# Fitting a minibinder to a Lactococcus Panacea domain

The surface this binder covers is a patchwork of helices and loops, with tryptophan, tyrosine and leucine side chains lying among polar and charged groups. It belongs to an antitoxin SocA-like Panacea domain-containing protein from Lactococcus. The binder, 72 residues long, lays its first two helices across it.

Target sequence: MSDFNVQKPISVANFIIDYAQKTGKTVSNLQLQKIMYFTQGAFLIKYGTPLLDGKFSRWQYGPVMKEVYLTFKTYGSSPILNLATSSNDSNDLFNINKASLVSKESVNNDGAFEYLKRIISKLIDIRPWDLVDFSHQQDVWYKYQIQILKHEAPDYNNEDIKEACKGYSYLWELN

Starting binder: MLTKEEARALAFGREAAWYLSKKGSENFTEDERIRLEEAISFLEQFIREHPDSPNRELLLEYLAQLKEIRAQ

The two are predicted to dock like this:
Amino acid sequence: MSDFNVQKPISVANFIIDYAQKTGKTVSNLQLQKIMYFTQGAFLIKYGTPLLDGKFSRWQYGPVMKEVYLTFKTYGSSPILNLATSSNDSNDLFNINKASLVSKESVNNDGAFEYLKRIISKLIDIRPWDLVDFSHQQDVWYKYQIQILKHEAPDYNNEDIKEACKGYSYLWELN
Amino acid sequence: MLTKEEARALAFGREAAWYLSKKGSENFTEDERIRLEEAISFLEQFIREHPDSPNRELLLEYLAQLKEIRAQ
């Protein structure tokens, strides 16, 4: 029932960006990081297991998965236009790496995949700076403000994320 | 007692002040450079998305300060 495959962070990021494109919406790097954070929280609450195989860091503007942030940093404050891809070598004509996206097959649990889609459909419509404000109101961010400013704060652990996000399930579950 | 807008402007101001305190430093670490780029980008996004902010001129001043530090 609760067995699903943990996903690469970049595959979840690509899924969110692809969703935005297909529904006529935009997503910035700031917004992407917060959506991923609350998605991780939602999965930890519902399933006890993280969806994303990675850690969030405590940055000045809320939780950030550094690898994903750096992947899209060239967009700056602008909407992300392209999925993240990799190429194998210069002979890509016959062996082209394509964007890795979360799929029903990669999750291998229809309920979990549908829940992911629902979460993203709700969170994408929340203003980016409202998501930042929500994360800043959580004690797990707020109590580290000085260390965050000095770039010395530890990463979130999954228990921090789970407990902090319990008060925020209305963001993705109410309809 | 601070409004939400005042609290946000103060947060941007503290970050700008932190980078200003390091102005003229011979070495920013790679992490510090990454975080400076984040600060600039997210402040630009905030200003763009909040055209009626009562703190707009102050935020623009912070942005200019951060960009100057990036350029050195």

All structures and binding effects here are model predictions, so experiments might tell a different story. Each round applies one or more swaps to the best design so far and is judged against that design.

## Along the binder's second helix

Phe46→Tyr greatly weakens predicted binding. The binder's Phe46, on helix 2, rests against target Trp129, and the variant cannot be placed reliably on the target. Tyrosine adds only a hydroxyl, which may be costly to bury without a partner, though there is no dependable structure to confirm this. Phe46 stays.

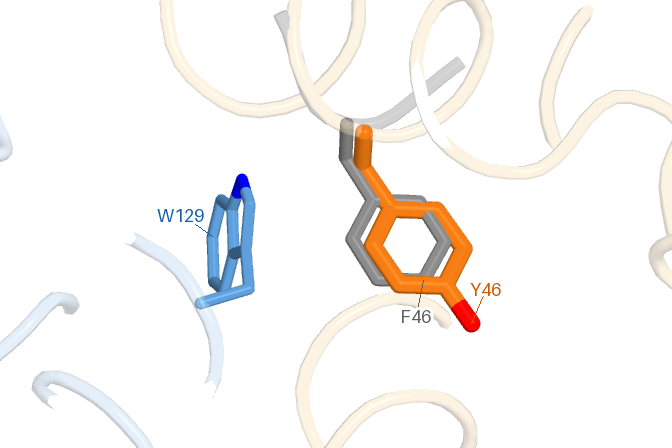
Phe46→Tyr laid onto the earlier design's pose beside target Trp129, with the old side chain gray, the new one orange and the target blue. These views use one predicted model apiece and draw its polar contacts as dashes; the description keeps to bonds found in a majority of the models.

With His50→Leu, the binder is expected to bind more tightly. His50 sits in a binder loop and touches target Trp129, whereas leucine makes no lasting contact. Elsewhere, binder Ala39 meets target Tyr61, and binder Ser41 hydrogen-bonds to the backbone of target Gly76 and touches Ser77, while some other contacts fade. The benefit may therefore come from a shift in how the helices sit. Leu50 is carried forward.

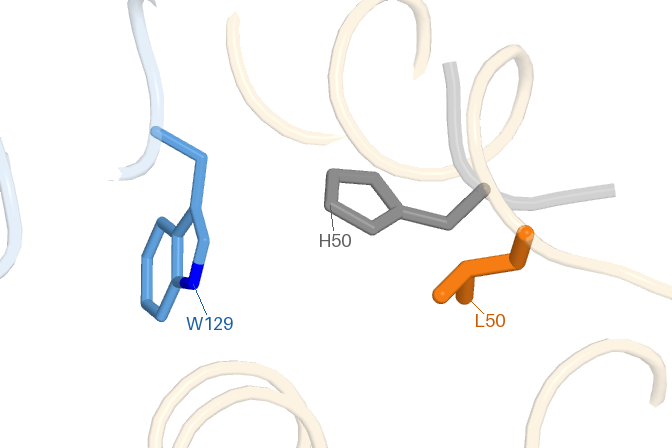
His50→Leu, shown with target Trp129.

With Ser41→Thr in place, predicted binding falls. Threonine at this helix 2 position lies against target Gly76 and Ser77, but lacks serine's hydrogen bond to the Gly76 backbone. Binder Ala39 also loses touch with target Tyr61. The extra methyl group probably hinders a close approach to the target loop, and Ser41 is retained.

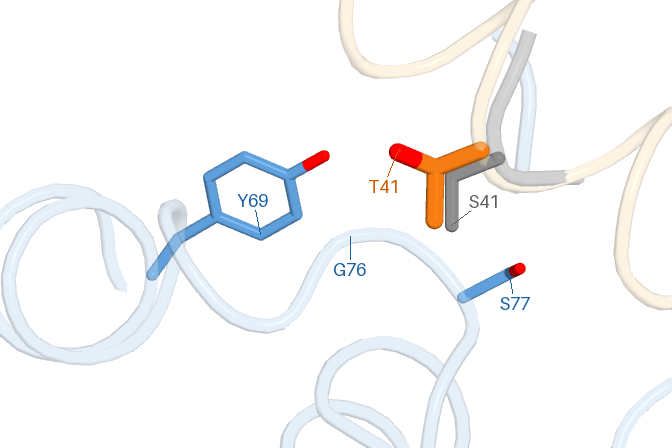
Ser41→Thr near target Tyr69, Gly76 and Ser77.

Ala39→Thr has essentially no effect on modelled binding. Both side chains touch target Tyr61 from helix 2, and a hydrogen bond appears between binder Glu15 and target His151 without a clear payoff. The site seems to have room for a slightly larger residue. The best design so far keeps alanine.

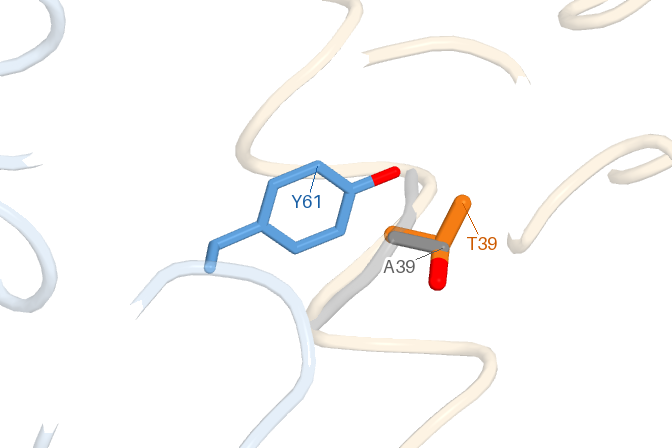
Ala39→Thr beside target Tyr61.

With Arg35→Pro, the binder is expected to bind far less tightly. Binder Arg35 lays its long side chain against target Trp59 and His151, and the proline variant has no trustworthy bound arrangement. Proline lacks both that reach and the backbone NH that helps hold a helix together, so it may disturb helix 2 as well as the contact. The swap is dropped.

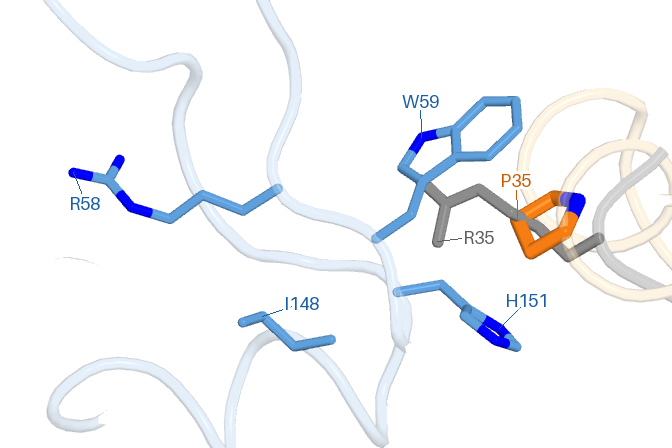
Arg35→Pro among target Arg58, Trp59, Ile148 and His151.

With Phe46→Trp in place, computed binding falls. The larger ring still meets target Trp129, and binder Glu38 even gains a contact with target Tyr69, so the contacts do not explain the loss. Taken with the tyrosine result, this suggests that the site prefers a ring of phenylalanine's size with no polar group. Phe46 stays again.

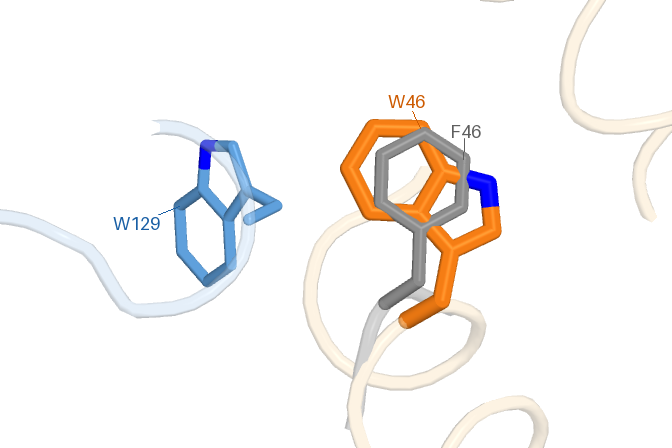
Phe46→Trp next to target Trp129.

## The target's His151 and Ser28 patches

Tyr19→Leu sharply weakens predicted binding. In the best design so far, Tyr19 on helix 1 leans on target His151, and with leucine the binder's placement becomes uncertain. A flat aromatic ring may pair with histidine in a way that a branched aliphatic chain cannot. Tyr19 is kept.

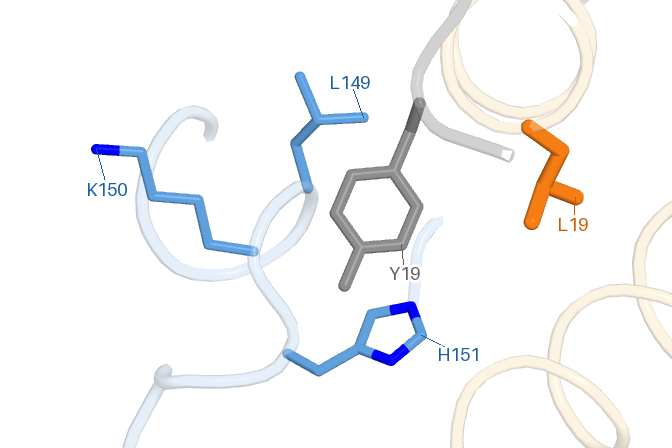
Tyr19→Leu laid onto the earlier design's pose, with target Leu149, Lys150 and His151.

With Asp31→Thr, the binder is expected to bind about as tightly. Asp31, on helix 2, forms a salt bridge with target Lys66 and a hydrogen bond with target His151, while threonine simply rests against His151. Polar pairs compete with water, which may be why trading them for a plain contact changes so little. Asp31 remains.

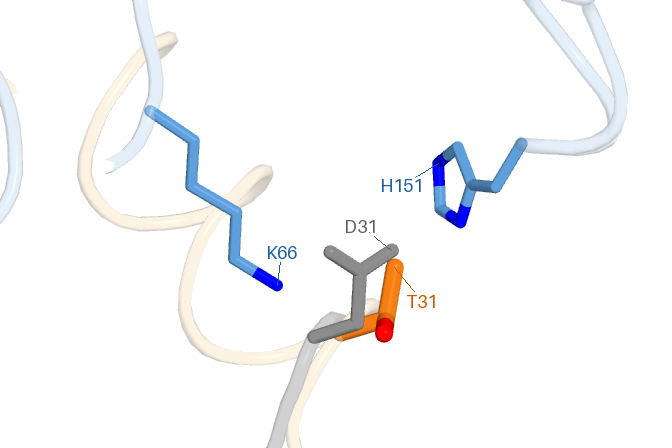
Asp31→Thr with target Lys66 and His151.

With Trp18→Tyr + Gln45→Glu in place, predicted binding rises. On helix 1, binder residue 18 moves its contact from target Leu149 to His151. On helix 2, residue 45 keeps its hydrogen bond to target Ser28 but lies against Trp129 instead of Leu30 and Ser77. Binder Ser41 now touches target Gly76 without hydrogen-bonding to it. This round alone cannot divide the credit between the swaps, and both are carried forward.

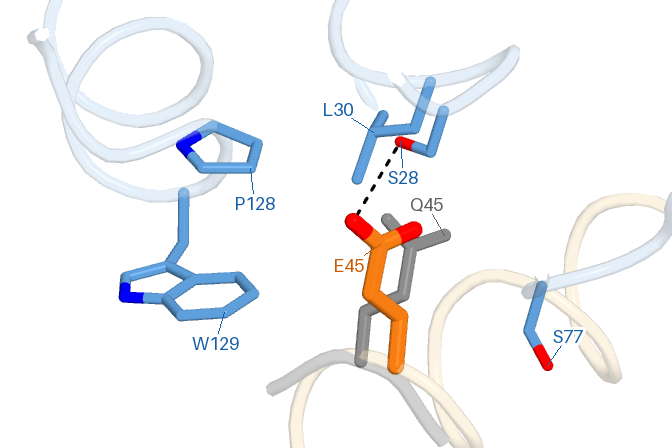
Gln45→Glu among target Ser28, Leu30, Ser77, Pro128 and Trp129.

## Around target Tyr61

Phe42→Tyr weakens modelled binding by a wide margin. Binder Phe42 reaches from helix 2 into a nonpolar cluster of target Leu30, Tyr61 and Val132. Tyrosine keeps the first two contacts but exchanges Val132 for Trp129, and binder Ala39 parts from target Tyr61. The hydroxyl gains no hydrogen bond to the target, so it likely gives up water for nothing in return. Phe42 is retained.

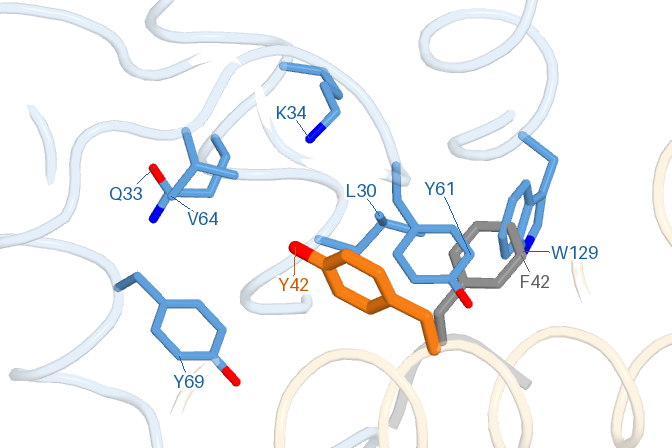
Phe42→Tyr with nearby target residues including Leu30, Tyr61 and Trp129.

With Glu15→Tyr, the binder is expected to bind roughly as tightly as before. Both residues touch target Gln60 and Tyr61 from helix 1. Tyrosine gives up glutamate's hydrogen bond to target His151, forms one to His136 and reaches Trp141, while binder Glu38 gains a bond to the backbone of target Tyr61. A broader footprint evidently need not mean a better prediction, and Glu15 stays.

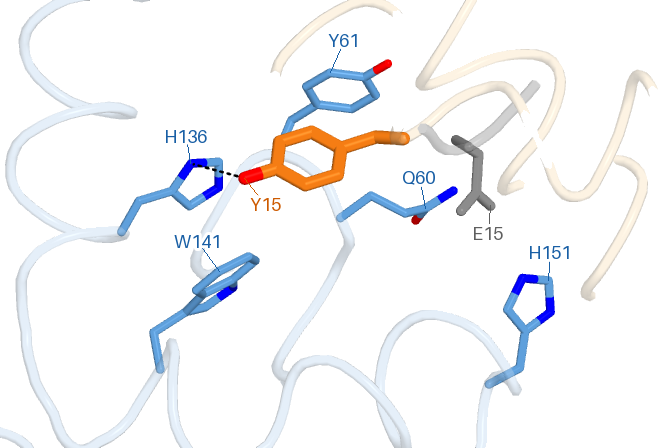
Glu15→Tyr among target Gln60, Tyr61, His136, Trp141 and His151.

With Glu38→Gln in place, computed binding falls. Either side chain extends from helix 2 to lie among target Trp59, Tyr61 and Tyr69. However, a hydrogen bond from residue 38's backbone to Tyr69 disappears, as does the contact between binder Glu49 and target Trp129. The two side chains are nearly the same shape, which points to charge or hydrogen-bonding pattern as the cause. Glu38 is kept.

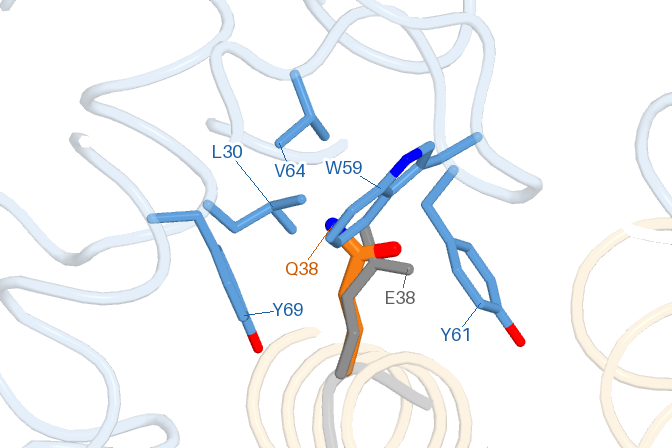
Glu38→Gln with target Leu30, Trp59, Tyr61, Val64 and Tyr69.

Ala11→Gly + Phe42→Lys severely weakens predicted binding. Binder Ala11, on helix 1, only grazes target Gln60, while Phe42 sits against target Leu30, Tyr61 and Val132. No convincing complex emerges for the variant. A charge in that nonpolar cluster is a plausible cause, but glycine can also loosen a helix, and the effects cannot be separated. Neither swap is adopted.

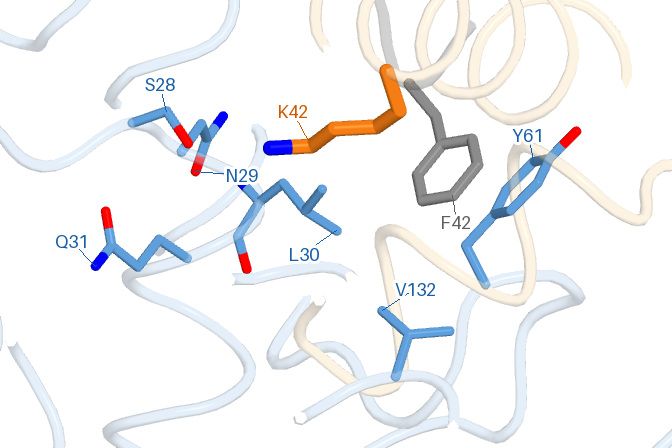
Phe42→Lys laid onto the earlier design's pose, with target residues including Leu30, Tyr61 and Val132.

## From target Ser28 across to His151

With Arg14→Ala + Glu45→Tyr, the binder is expected to bind much less tightly. Arg14, on helix 1, hydrogen-bonds to target Gln145 and touches Leu149, and alanine holds on to neither. Binder Tyr45 lies against target Leu30, Pro128 and Trp129 but lacks glutamate's hydrogen bond to Ser28. Each swap removes a polar link, so either could be responsible. Both are discarded.

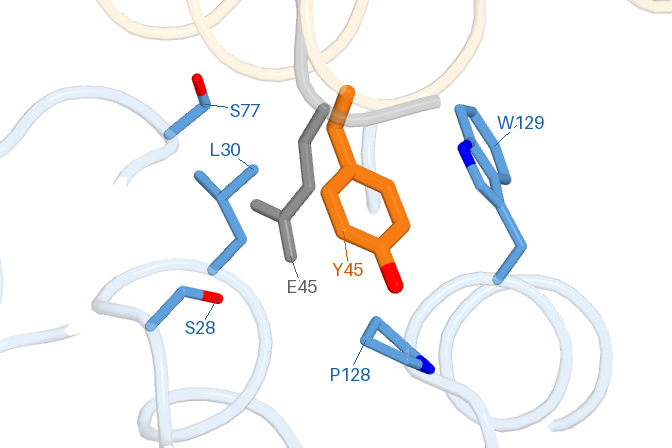
Glu45→Tyr among target Ser28, Leu30, Ser77, Pro128 and Trp129.

With Phe12→Arg + Glu38→Gln in place, modelled binding falls steeply. Binder Phe12, on helix 1, contacts target Trp129 and Val132, and its backbone hydrogen-bonds to Tyr61. Arginine instead lies along target Gln60, Tyr61 and His136 and bonds to Gln145. Binder Gln38 again lacks the backbone bond to target Tyr69. Because Glu38→Gln alone costs less, Arg12 probably adds harm of its own by leaving the nonpolar patch. The pair is dropped.

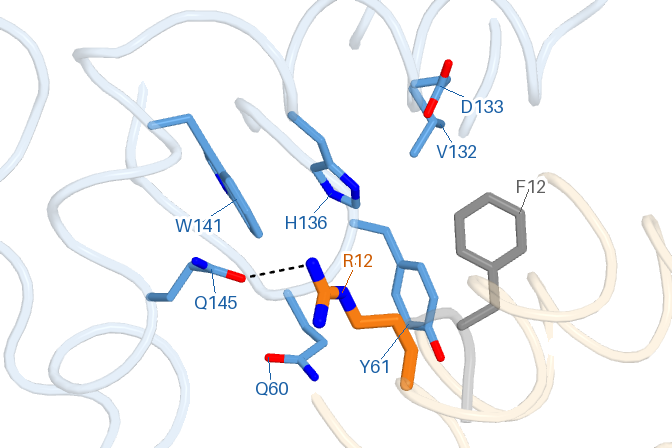
Phe12→Arg with target residues including Gln60, Tyr61, Val132, His136 and Gln145.

Glu45→Gln greatly weakens predicted binding. Restoring the binder's original glutamine preserves the hydrogen bond to target Ser28, but the side chain returns from Trp129 to Leu30 and Ser77. Binder Ser41 loses target Gly76, and a new salt bridge between binder Glu49 and target Arg127 does not make up the difference. This swap isolates position 45, showing that glutamate matters when Tyr18 is present, perhaps because a carboxylate accepts a stronger hydrogen bond from Ser28. Glu45 stays.

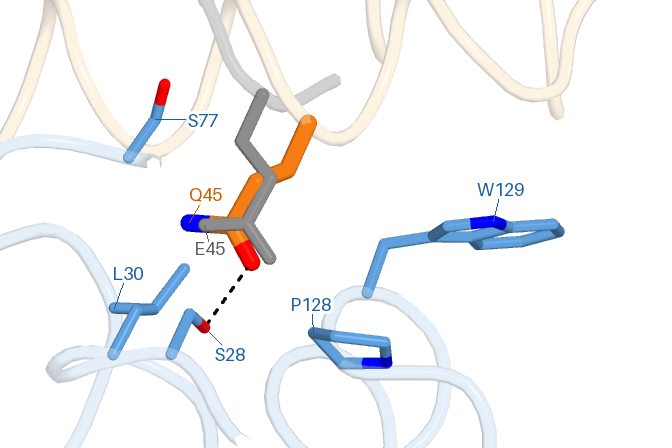
Glu45→Gln near target Ser28, Leu30, Ser77, Pro128 and Trp129.

With Glu32→Asp, the binder is expected to bind more tightly. Glu32, on helix 2, merely brushes target His151, whereas aspartate sits against it and forms a hydrogen bond. Binder Tyr19 also gains a hydrogen bond to His151, and binder Glu15 gains one to target Tyr61. The shorter, less flexible side chain seems to hold the same charge in a more useful place. Asp32 is adopted.

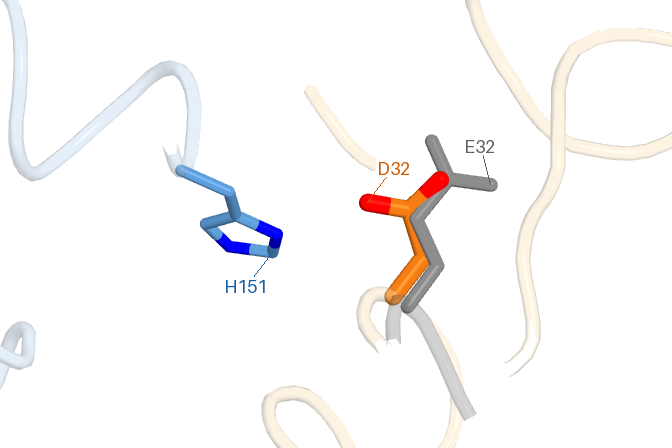
Glu32→Asp beside target His151.

## The whole interface

The best design overall carries Trp18→Tyr + Glu32→Asp + Gln45→Glu + His50→Leu. It is predicted to bind far better than the starting binder, and its interface is modelled with confidence.

Final binder: MLTKEEARALAFGREAAYYLSKKGSENFTEDDRIRLEEAISFLEEFIRELPDSPNRELLLEYLAQLKEIRAQ

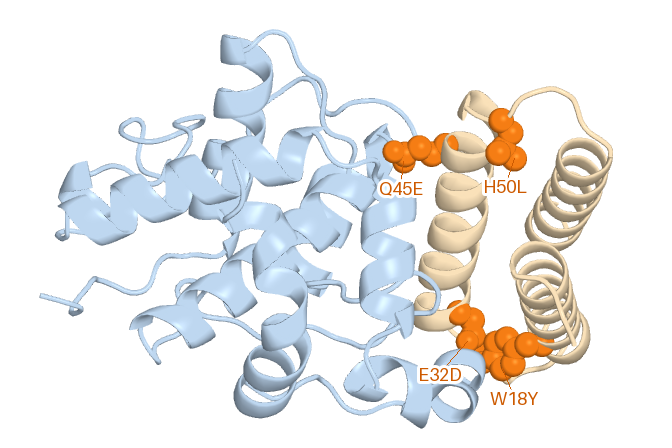
The final complex, with the target pale blue, the binder pale orange and the side chains that differ from the start as orange spheres.

For this target, the predictions favor plain aromatic rings over the surface formed by Leu30, Tyr61, Trp129 and Val132. That means phenylalanine at binder positions 42 and 46, and probably at 12. Around them, the preferred binder residues are acidic: Glu38 among the target's aromatic rings, Glu45 at target Ser28 and the shorter Asp32 at target His151. Binder Tyr19 and Arg35 also flank that histidine and are worth keeping, as is the small Ser41 beside target Ser77.

Binder positions 15, 31 and 39 each tolerate the one alternative tried. The salt bridges from binder Lys4 and Arg8 to target Asp133 appear in both the starting and final designs, but their importance is untested.

The predictions favor avoiding hydroxyls, extra bulk and probably charges at the phenylalanine sites, along with amides in place of Glu38 or Glu45, leucine at 19, threonine at 41 and proline at 35.